Side-chain preferences of a nanobody designed against a bacterial ferredoxin family protein

The target was a bacterial ferredoxin family protein, possibly a single domain of it, with the sequence: MTARKVPRERIPWHPSVEIAKCTGCRVCYEFCQHGVYEWDETAGRPVVARPLNCLVGCSGCQPRCPAGAVSFPDVAEIAALIREIRRELTEGDQAANSRPNRRA

The binder was a nanobody (VHH) of 117 residues, which began as: QVQLQESGGGLVEAGGSLRLSCLGSGLTSSLIWMGWFRQAPGKEREFVASIFLRDGTTNYADSVKGRFTISRDNAKNTVYLQMSSLKPEDTAVYYCAGVTRSYPVVWGQGTQVTVSS

Modelled complex:
């Protein structure tokens, strides 16, 4: 059985910033080396502009937020979601291979 | 590990000035960011000012822009907050915070600033 790779865009791993807690210190924006954040100068707050740039499982910006405003999804829930999506992709391949008159 | 110690708090009249210091000790080469927060009684801790240690980039809360200046003495692992034109609403415990590569945010013990009307 060959496991399908789950597309990155189907995995909702990225930081969330609780605006009520954020004090505008720039730490998350300046720390992240993957370009996940942009800085909104008008609001004085980070924007999660490129959530798909966040590496799955990376949460280095969270313990560096002095306001405690940065959170990430539960790792076990993300792992379960990845398994579910992989199962769906495998079933789709099996259904396609079983169709009459399919071409190689 | 890193420890932070604030000093320089006290009682000052409105319109006056005060300079806070935050002295870092221990593995201070691991610090990448230092900043000041403050907490008045019954209120949430709020951001005041910060400095990124690699390039000296500073940031300020809107409520203190033009009145407070954060600076660094590179030789002493010390960050300063020069406070001017102080107002009674600046009364709070002021905390120094430091961000490292390896550990959660490090906090000092705080220093009281009281601005009398």
């Amino acid at each position: 059985m060959t496991a399908r790779k789950v597309p990155r865009e189907r995995i909702p791993w990225h930081p969330s910033v609780e605006i009520a807690k954020c004090t505008g210190c720039r730490v998350c924006y300046e720390f992240c080396q993957h370009g996940v954040y942009e800085w909104d100068e008008t609001a004085g707050r980070p924007v999660v502009a490129r959530p798909l740039n966040c590496l799955v499982g990376c949460s280095g910006c969270q313990p560096r937020c002095p306001a405690g405003a940065v959170s990430f999804p539960d790792v076990a829930e993300i792992a379960a979601l990845i398994r579910e999506i992989r199962r769906e992709l495998t079933e789709g391949d099996q259904a396609a291979n079983s169709r009459p008159n399919r071409r190689a | 590990q890193v420890q932070l110690q604030e000093s320089g708090g006290g009682l000052v009249e409105a319109g006056g000035s005060l300079r806070l210091s935050c002295l870092g000790s221990g593995l201070t080469s691991s610090l990448i960011w230092m900043g000041w927060f403050r907490q008045a009684p019954g209120k949430e801790r709020e951001f005041v000012a910060s400095i990124f240690l690699r390039d000296g980039t500073t940031n300020y809360a809107d409520s203190v822009k033009g009145r407070f200046t954060i600076s660094r003495d590179n030789a002493k692992n010390t960050v300063y907050l020069q406070m001017s034109s102080l107002k009674p609403e600046d009364t709070a415990v002021y905390y120094c915070a430091g961000v490292t590569r390896s550990y959660p945010v490090v906090w000092g013990q705080g220093t009281q600033v009281t601005v009398s009307s």

The site considered here comprised two stretches of the target. In one, the loop residues T23, G24, C25 and R26 led into the helical residues V27, E30 and F31. In the other, the helical P63 and R64 were followed by the loop residues C65, P66 and A67. Residues are numbered sequentially along each chain, not by an antibody scheme.

All structures were computed, and each effect came from comparing how predicted interfaces scored, so nothing was measured. Each round mutated the working design, meaning the best design up to that point. The starting nanobody could not be placed reliably on the target.

1. The binder mutations N59R in CDR2 and V99Q in CDR3 were made together, at positions with no assignable contacts. The variant ranked worse than the starting design. Its longer, polar side chains left the placement uncertain, so no structural reason could be given.

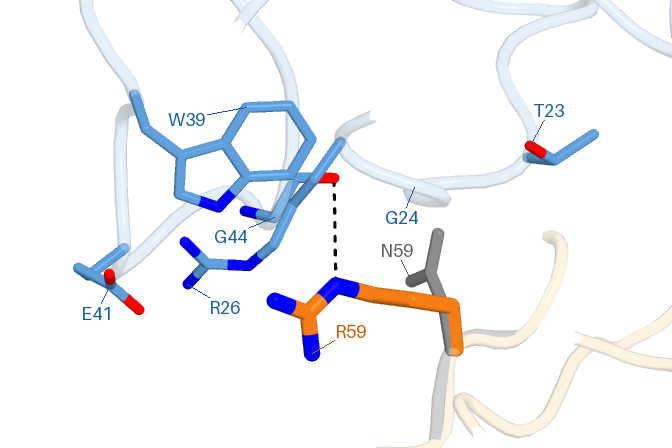
Close-up of N59R near target T23, G24 and R26, with the old binder laid onto the new pose, the old side chain gray, the new one orange and target residues blue. In every panel, a dashed line is a polar contact in that particular model; a bond that most other predictions lack is treated as absent in the text.

2. I32Y in CDR1 and V99W in CDR3 exchanged two aliphatic binder residues, neither with known partners, for large aromatics. The pair was predicted to diminish binding. No dependable pose emerged, and the effects of the two rings could not be separated.

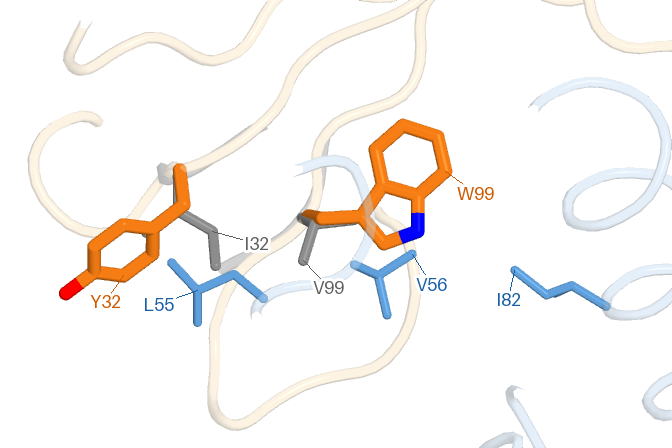
I32Y and V99W with target L55, V56 and I82, the old binder laid onto the new pose.

3. N59T and V99Y put a small hydroxyl side chain in CDR2 and a phenol in CDR3, again where the original contacts were unknown. This design ranked lower, and its position on the target remained unresolved.

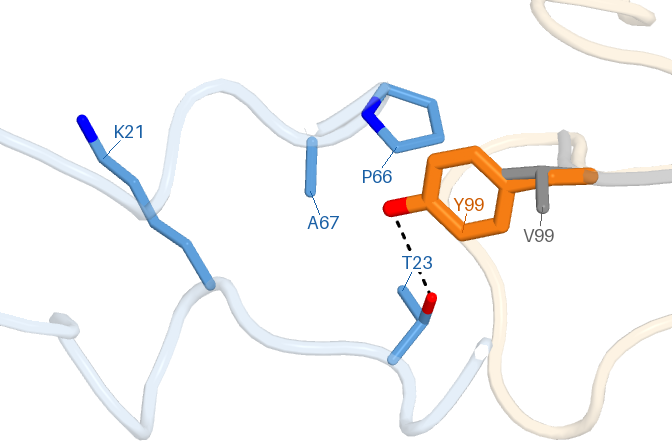
V99Y with target K21, T23, P66 and A67, the old binder laid onto the new pose.

4. S102R replaced a small CDR3 serine, which had no defined partner, with a long cationic residue. The result was expected to be a weaker binder. The arginine acquired no trustworthy contacts that might explain why.

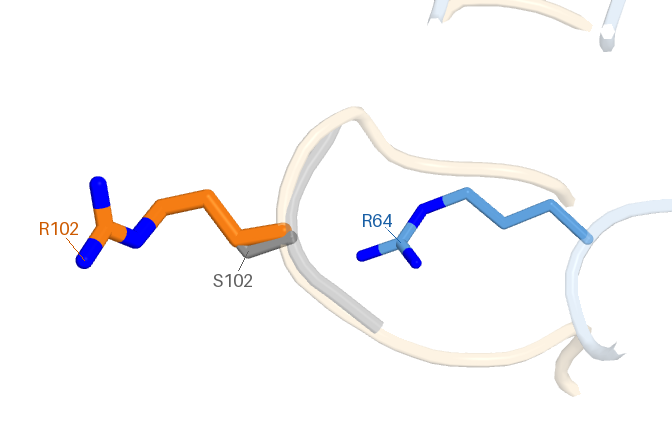
S102R with target R64, the old binder laid onto the new pose.

5. Two binder serines without established contacts were changed, by S50V in CDR2 and S102Q in CDR3. The combination ranked worse. The pose stayed uncertain, and neither mutation could be blamed individually.

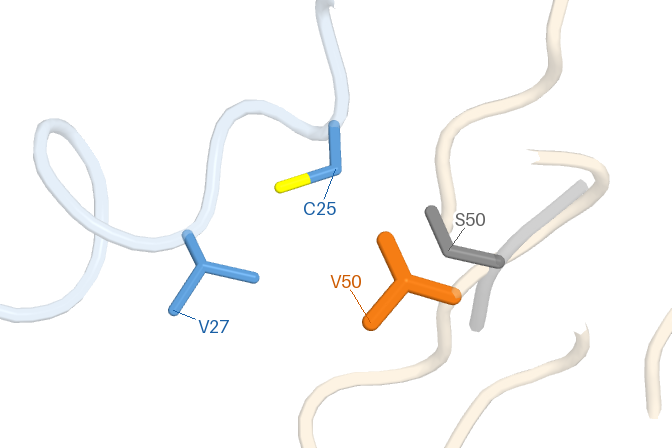
S50V with target C25 and V27.

6. S50Y placed an aromatic ring at the same CDR2 position, where the serine's partners were unknown. The ranking was essentially unchanged. Y50 lay against target C25 and R26, but these contacts brought no evident advantage, and the starting sequence remained the working design.

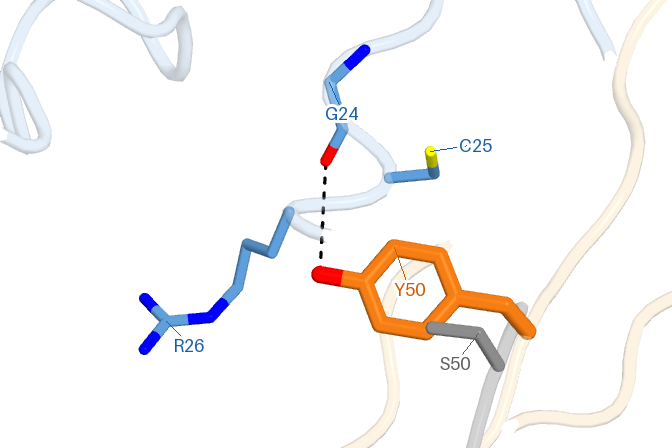
S50Y with target G24, C25 and R26.

7. V99L was combined with S102R, altering two CDR3 residues whose contacts were undefined. The variant ranked lower and had no reliable placement. Since S102R had already done poorly alone, little could be concluded about the leucine.

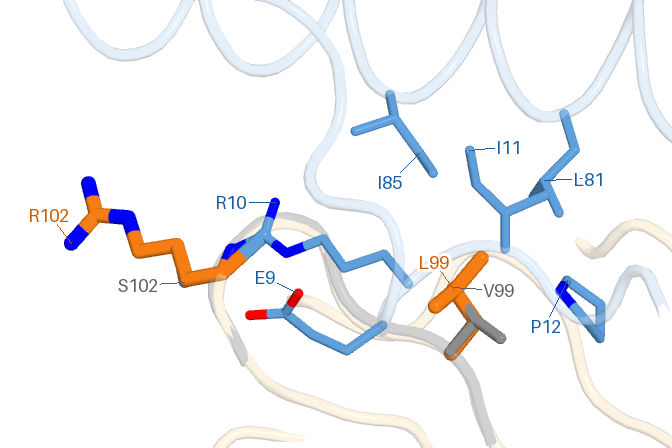
V99L and S102R with target E9, R10, I11, P12, L81 and I85, the old binder laid onto the new pose.

8. T100S removed a methyl group from a CDR3 threonine with no assignable contacts. The variant ranked far better and became the working design. The nanobody now had a defined pose, although S100 itself only grazed target V27 and R64. Such light contact hardly explained the gain. Possibly the loss of the branched side chain let CDR3 take a shape that presented its other residues to the target.

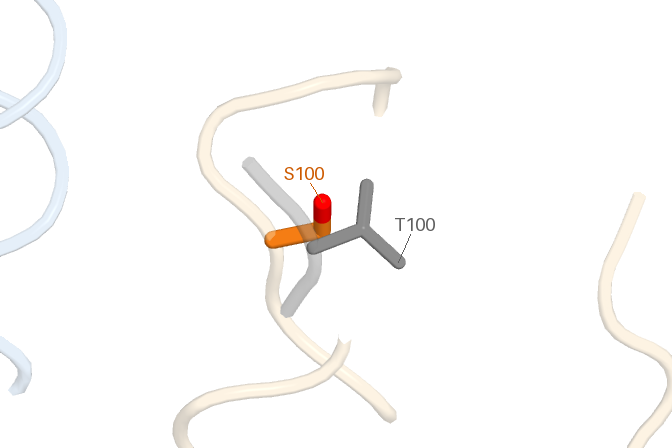
T100S, the old binder laid onto the new pose, with no target residue close enough to be drawn.

9. F52L in CDR2 and R101V in CDR3 were introduced together. Binder F52 had rested on target C25 and R26, while R101 had lain against E30 and hydrogen-bonded through its backbone to R64. The pair was predicted to boost binding, and both were carried forward. L52 retained only C25, whereas V101 kept the arginine's interactions and added target F31. Elsewhere, binder F37 met target A67, and binder R54 came close to the similarly charged target R26. A compact hydrophobic residue may have suited the helix surface at F31, but neither mutation was tested alone.

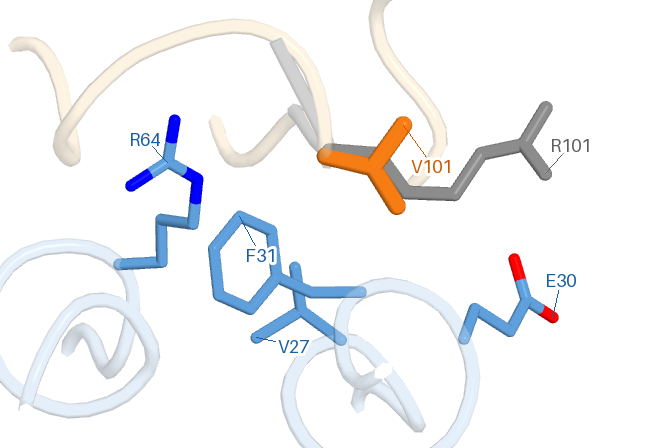
R101V with target V27, E30, F31 and R64.

10. W33H in CDR1 was paired with L52Y in CDR2. The tryptophan had spanned target T23, C25 and P66, and the leucine had touched C25. The design ranked far worse. H33 contacted C25 and hydrogen-bonded to its backbone but reached neither T23 nor P66, Y52 merely brushed E30, and binder V99 lost C25. Removing a broad ring that joined both stretches of the site was a plausible cause, though the tyrosine may have contributed.

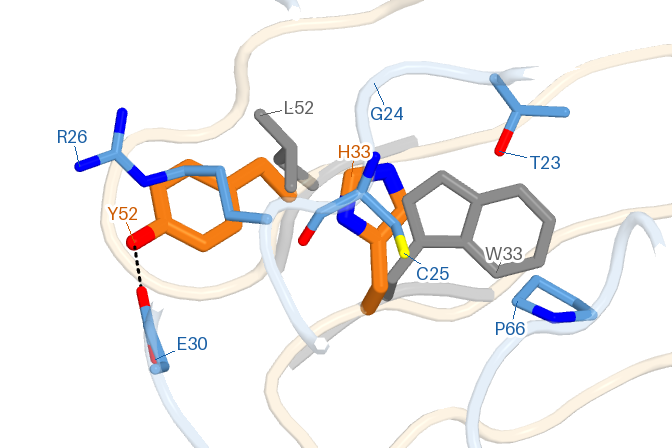
W33H and L52Y with target T23, C25, E30 and P66.

11. V105I lengthened a CDR3 valine that sat against target P66 and shared a main-chain hydrogen bond with P63. The mutation was predicted to diminish binding greatly. I105 preserved both interactions, but contacts shifted elsewhere: binder W33 exchanged target T23 for V27, binder I32 lost V27, and binder V99 and S100 gained interactions with R64. The extra bulk appeared to be accommodated only by disturbing the rest of the interface.

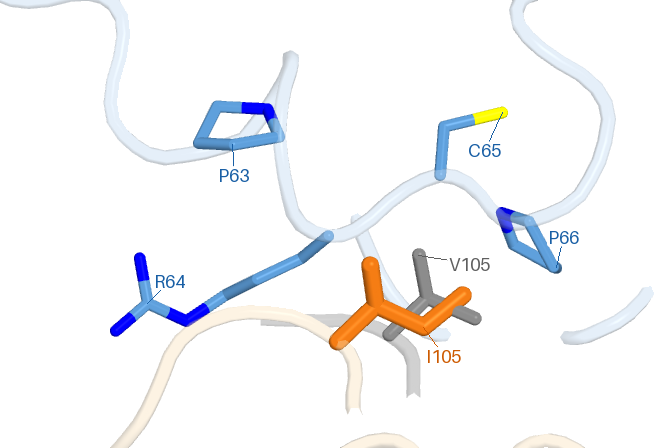
V105I with target P63, R64, C65 and P66.

12. I32D put a carboxylate in place of the CDR1 isoleucine that had leaned on target V27. This variant was expected to be a weaker binder. D32 lacked that contact and lay near target E30, while binder V99 parted from C25. Lost hydrophobic packing and repulsion between the two acids probably both played a part.

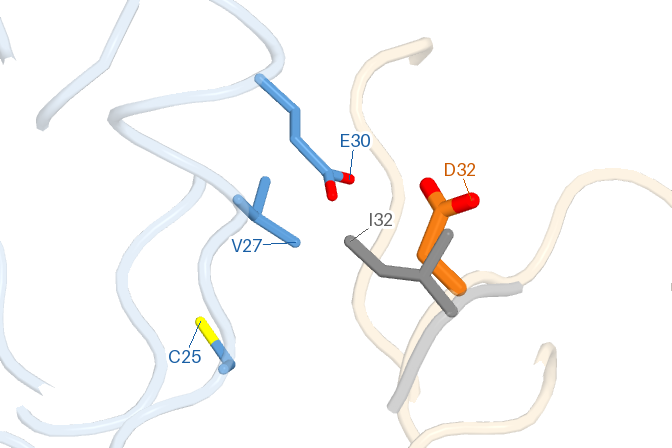
I32D with target C25, V27 and E30.

13. Y103D replaced a CDR3 tyrosine that made only glancing contact with target R64. The design ranked lower. D103 touched R64 just as lightly and formed no salt bridge, despite the opposite charges. The contacts did not account for the decline.

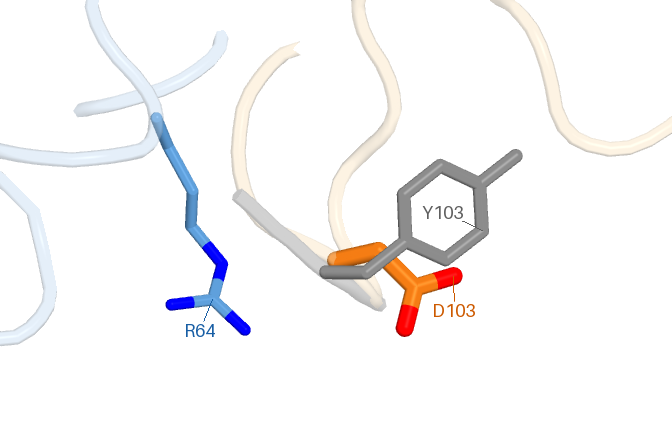
Y103D with target R64.

14. I32V and N59D altered CDR1 and CDR2, where binder I32 had contacted target V27 and binder N59 had hydrogen-bonded to the backbone of T23. Together they ranked worse than the working design. Each new residue only skimmed its partner, and binder L52 and V99 both lost C25. Valine has a shorter reach, and aspartate lacks the amide needed to donate a hydrogen bond, so either change could have been responsible.

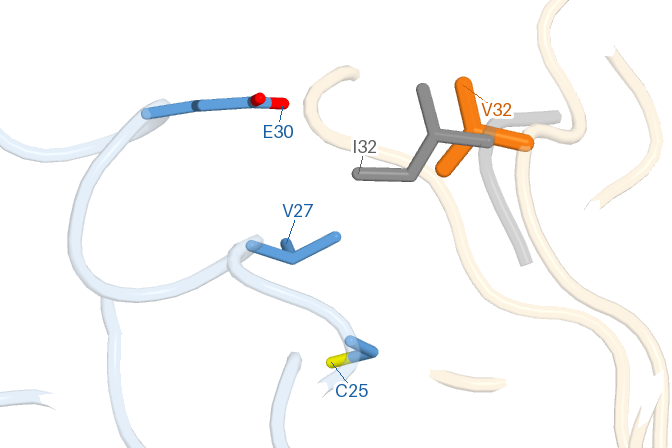
I32V with target C25, V27 and E30.

15. L52H introduced an imidazole at the CDR2 position where leucine had touched only target C25. The variant ranked higher and became the working design. H52 lay against both C25 and R26 and hydrogen-bonded to the backbone of G24. Binder R54 was no longer near R26, and binder V99 lost C25, but both changes had also occurred in poorer variants. The likelier explanation was that histidine recovered the packing of the original phenylalanine while adding a polar bond.

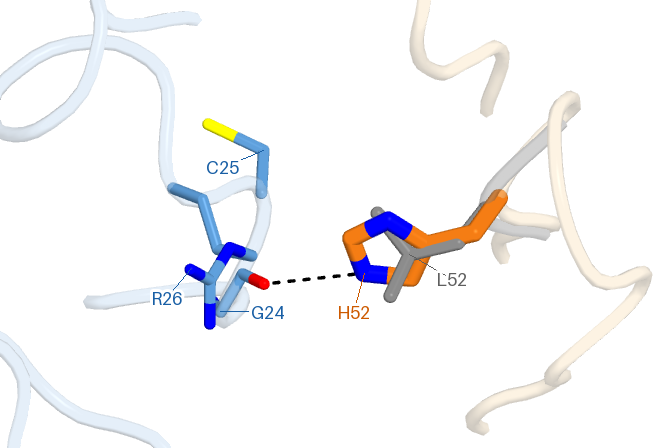
L52H with target G24, C25 and R26.

16. P104I exchanged the CDR3 proline resting on target P63 for a branched aliphatic residue. A much weaker binder was expected from this change. I104 had no consistent target contact, binder V101 lost E30 and F31, and binder I32 lost V27. A new salt bridge from binder E44 to target K21 did not compensate, nor did contacts of binder Y103 with V27 and E30. The proline had probably held the loop in shape as well as touching the target.

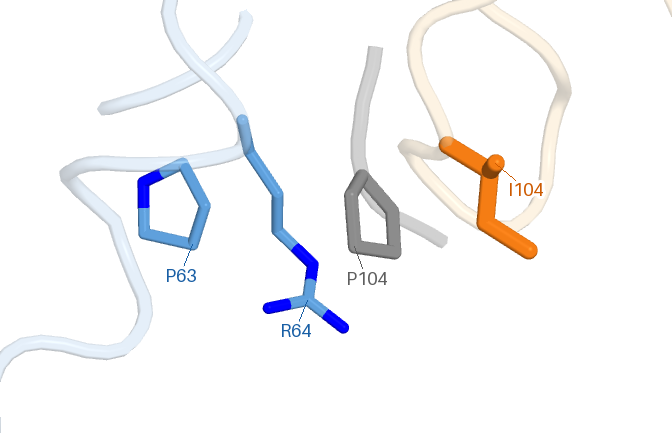
P104I with target P63 and R64.

17. V105L changed the binder valine that contacted target P66 and bonded, backbone to backbone, with P63. The design ranked far lower, and the nanobody could no longer be placed with confidence. Taken with V105I, this suggested that the position had little room for a larger side chain, wherever it branched.

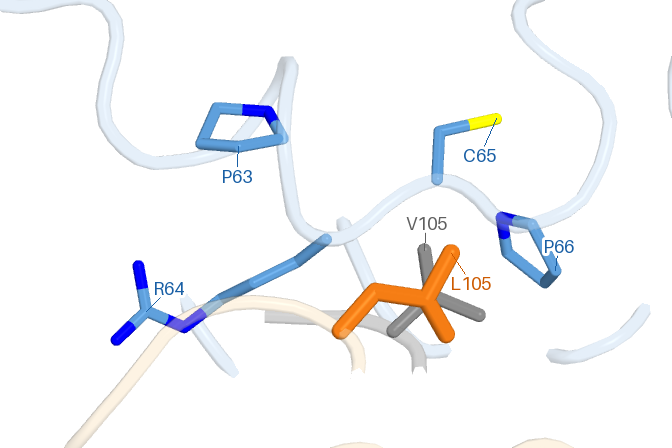
V105L with target P63, R64, C65 and P66.

18. V99Q, this time alone, replaced the CDR3 valine lying against target V27 and P66. It was predicted to diminish binding sharply. Q99 kept V27 and hydrogen-bonded to the backbone of R64, but gave up P66. Binder H52 lost G24 and C25, and binder V101 lost its bond to R64, although binder D55 gained a salt bridge with R26. The longer, polar side chain seemed to fit poorly between two nonpolar residues and to displace more useful interactions than it created.

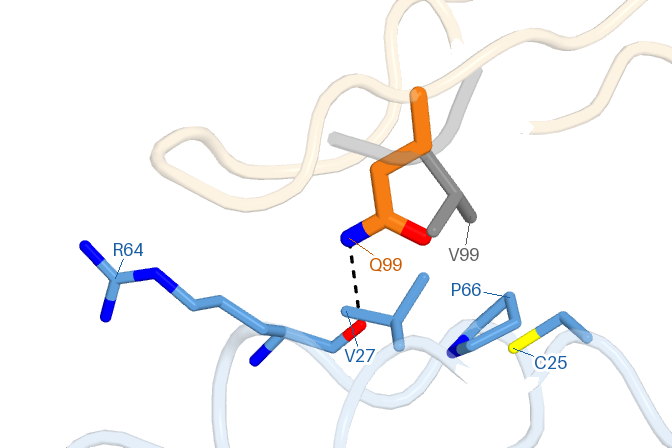
V99Q with target C25, V27, R64 and P66.

The best design overall came from round 15 and carried F52H, T100S and R101V relative to the start. It ranked far better than the starting nanobody, and its interface was predicted with confidence.

Its sequence was: QVQLQESGGGLVEAGGSLRLSCLGSGLTSSLIWMGWFRQAPGKEREFVASIHLRDGTTNYADSVKGRFTISRDNAKNTVYLQMSSLKPEDTAVYYCAGVSVSYPVVWGQGTQVTVSS

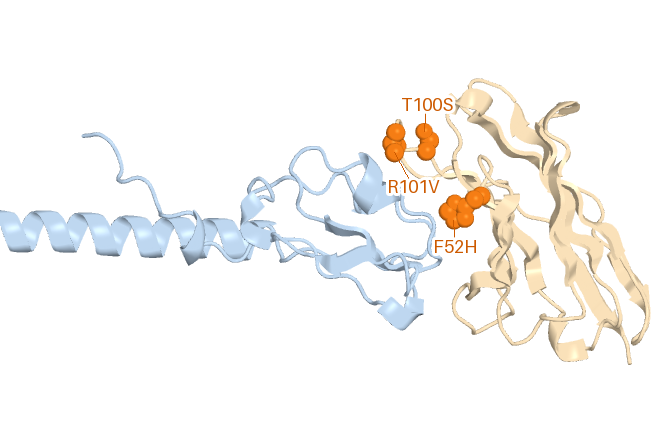
The whole final complex, with the target pale blue, the binder pale orange and the side chains that differ from the start as orange spheres.

Taken together, the predictions favored a largely nonpolar binder surface secured by hydrogen bonds involving backbone atoms. Target P66 was surrounded by binder W33, V99 and V105 and the framework residues F37 and W107, while target T23 was met by W33, F37 and F47. Binder I32 and V99 covered target V27, and V101 reached E30 and F31. The CDR3 backbone bonded to target R64 through V101 and S102, and to P63 through V105. The framework contacts were never tested by mutation.

On the binder, the predictions favored serine over threonine at 100, a ring able to hydrogen-bond to target G24 at 52, isoleucine at 32, proline at 104, and compact valines at 99 and 105. Tryptophan at 33 and valine at 101 were also favored, though only on the evidence of paired mutations. They disfavored aspartate at 32 or 103, a long polar residue at 99, and even one added carbon at 105. New hydrogen bonds or salt bridges brought no predicted benefit in the variants that gave up packing on target P63 or P66.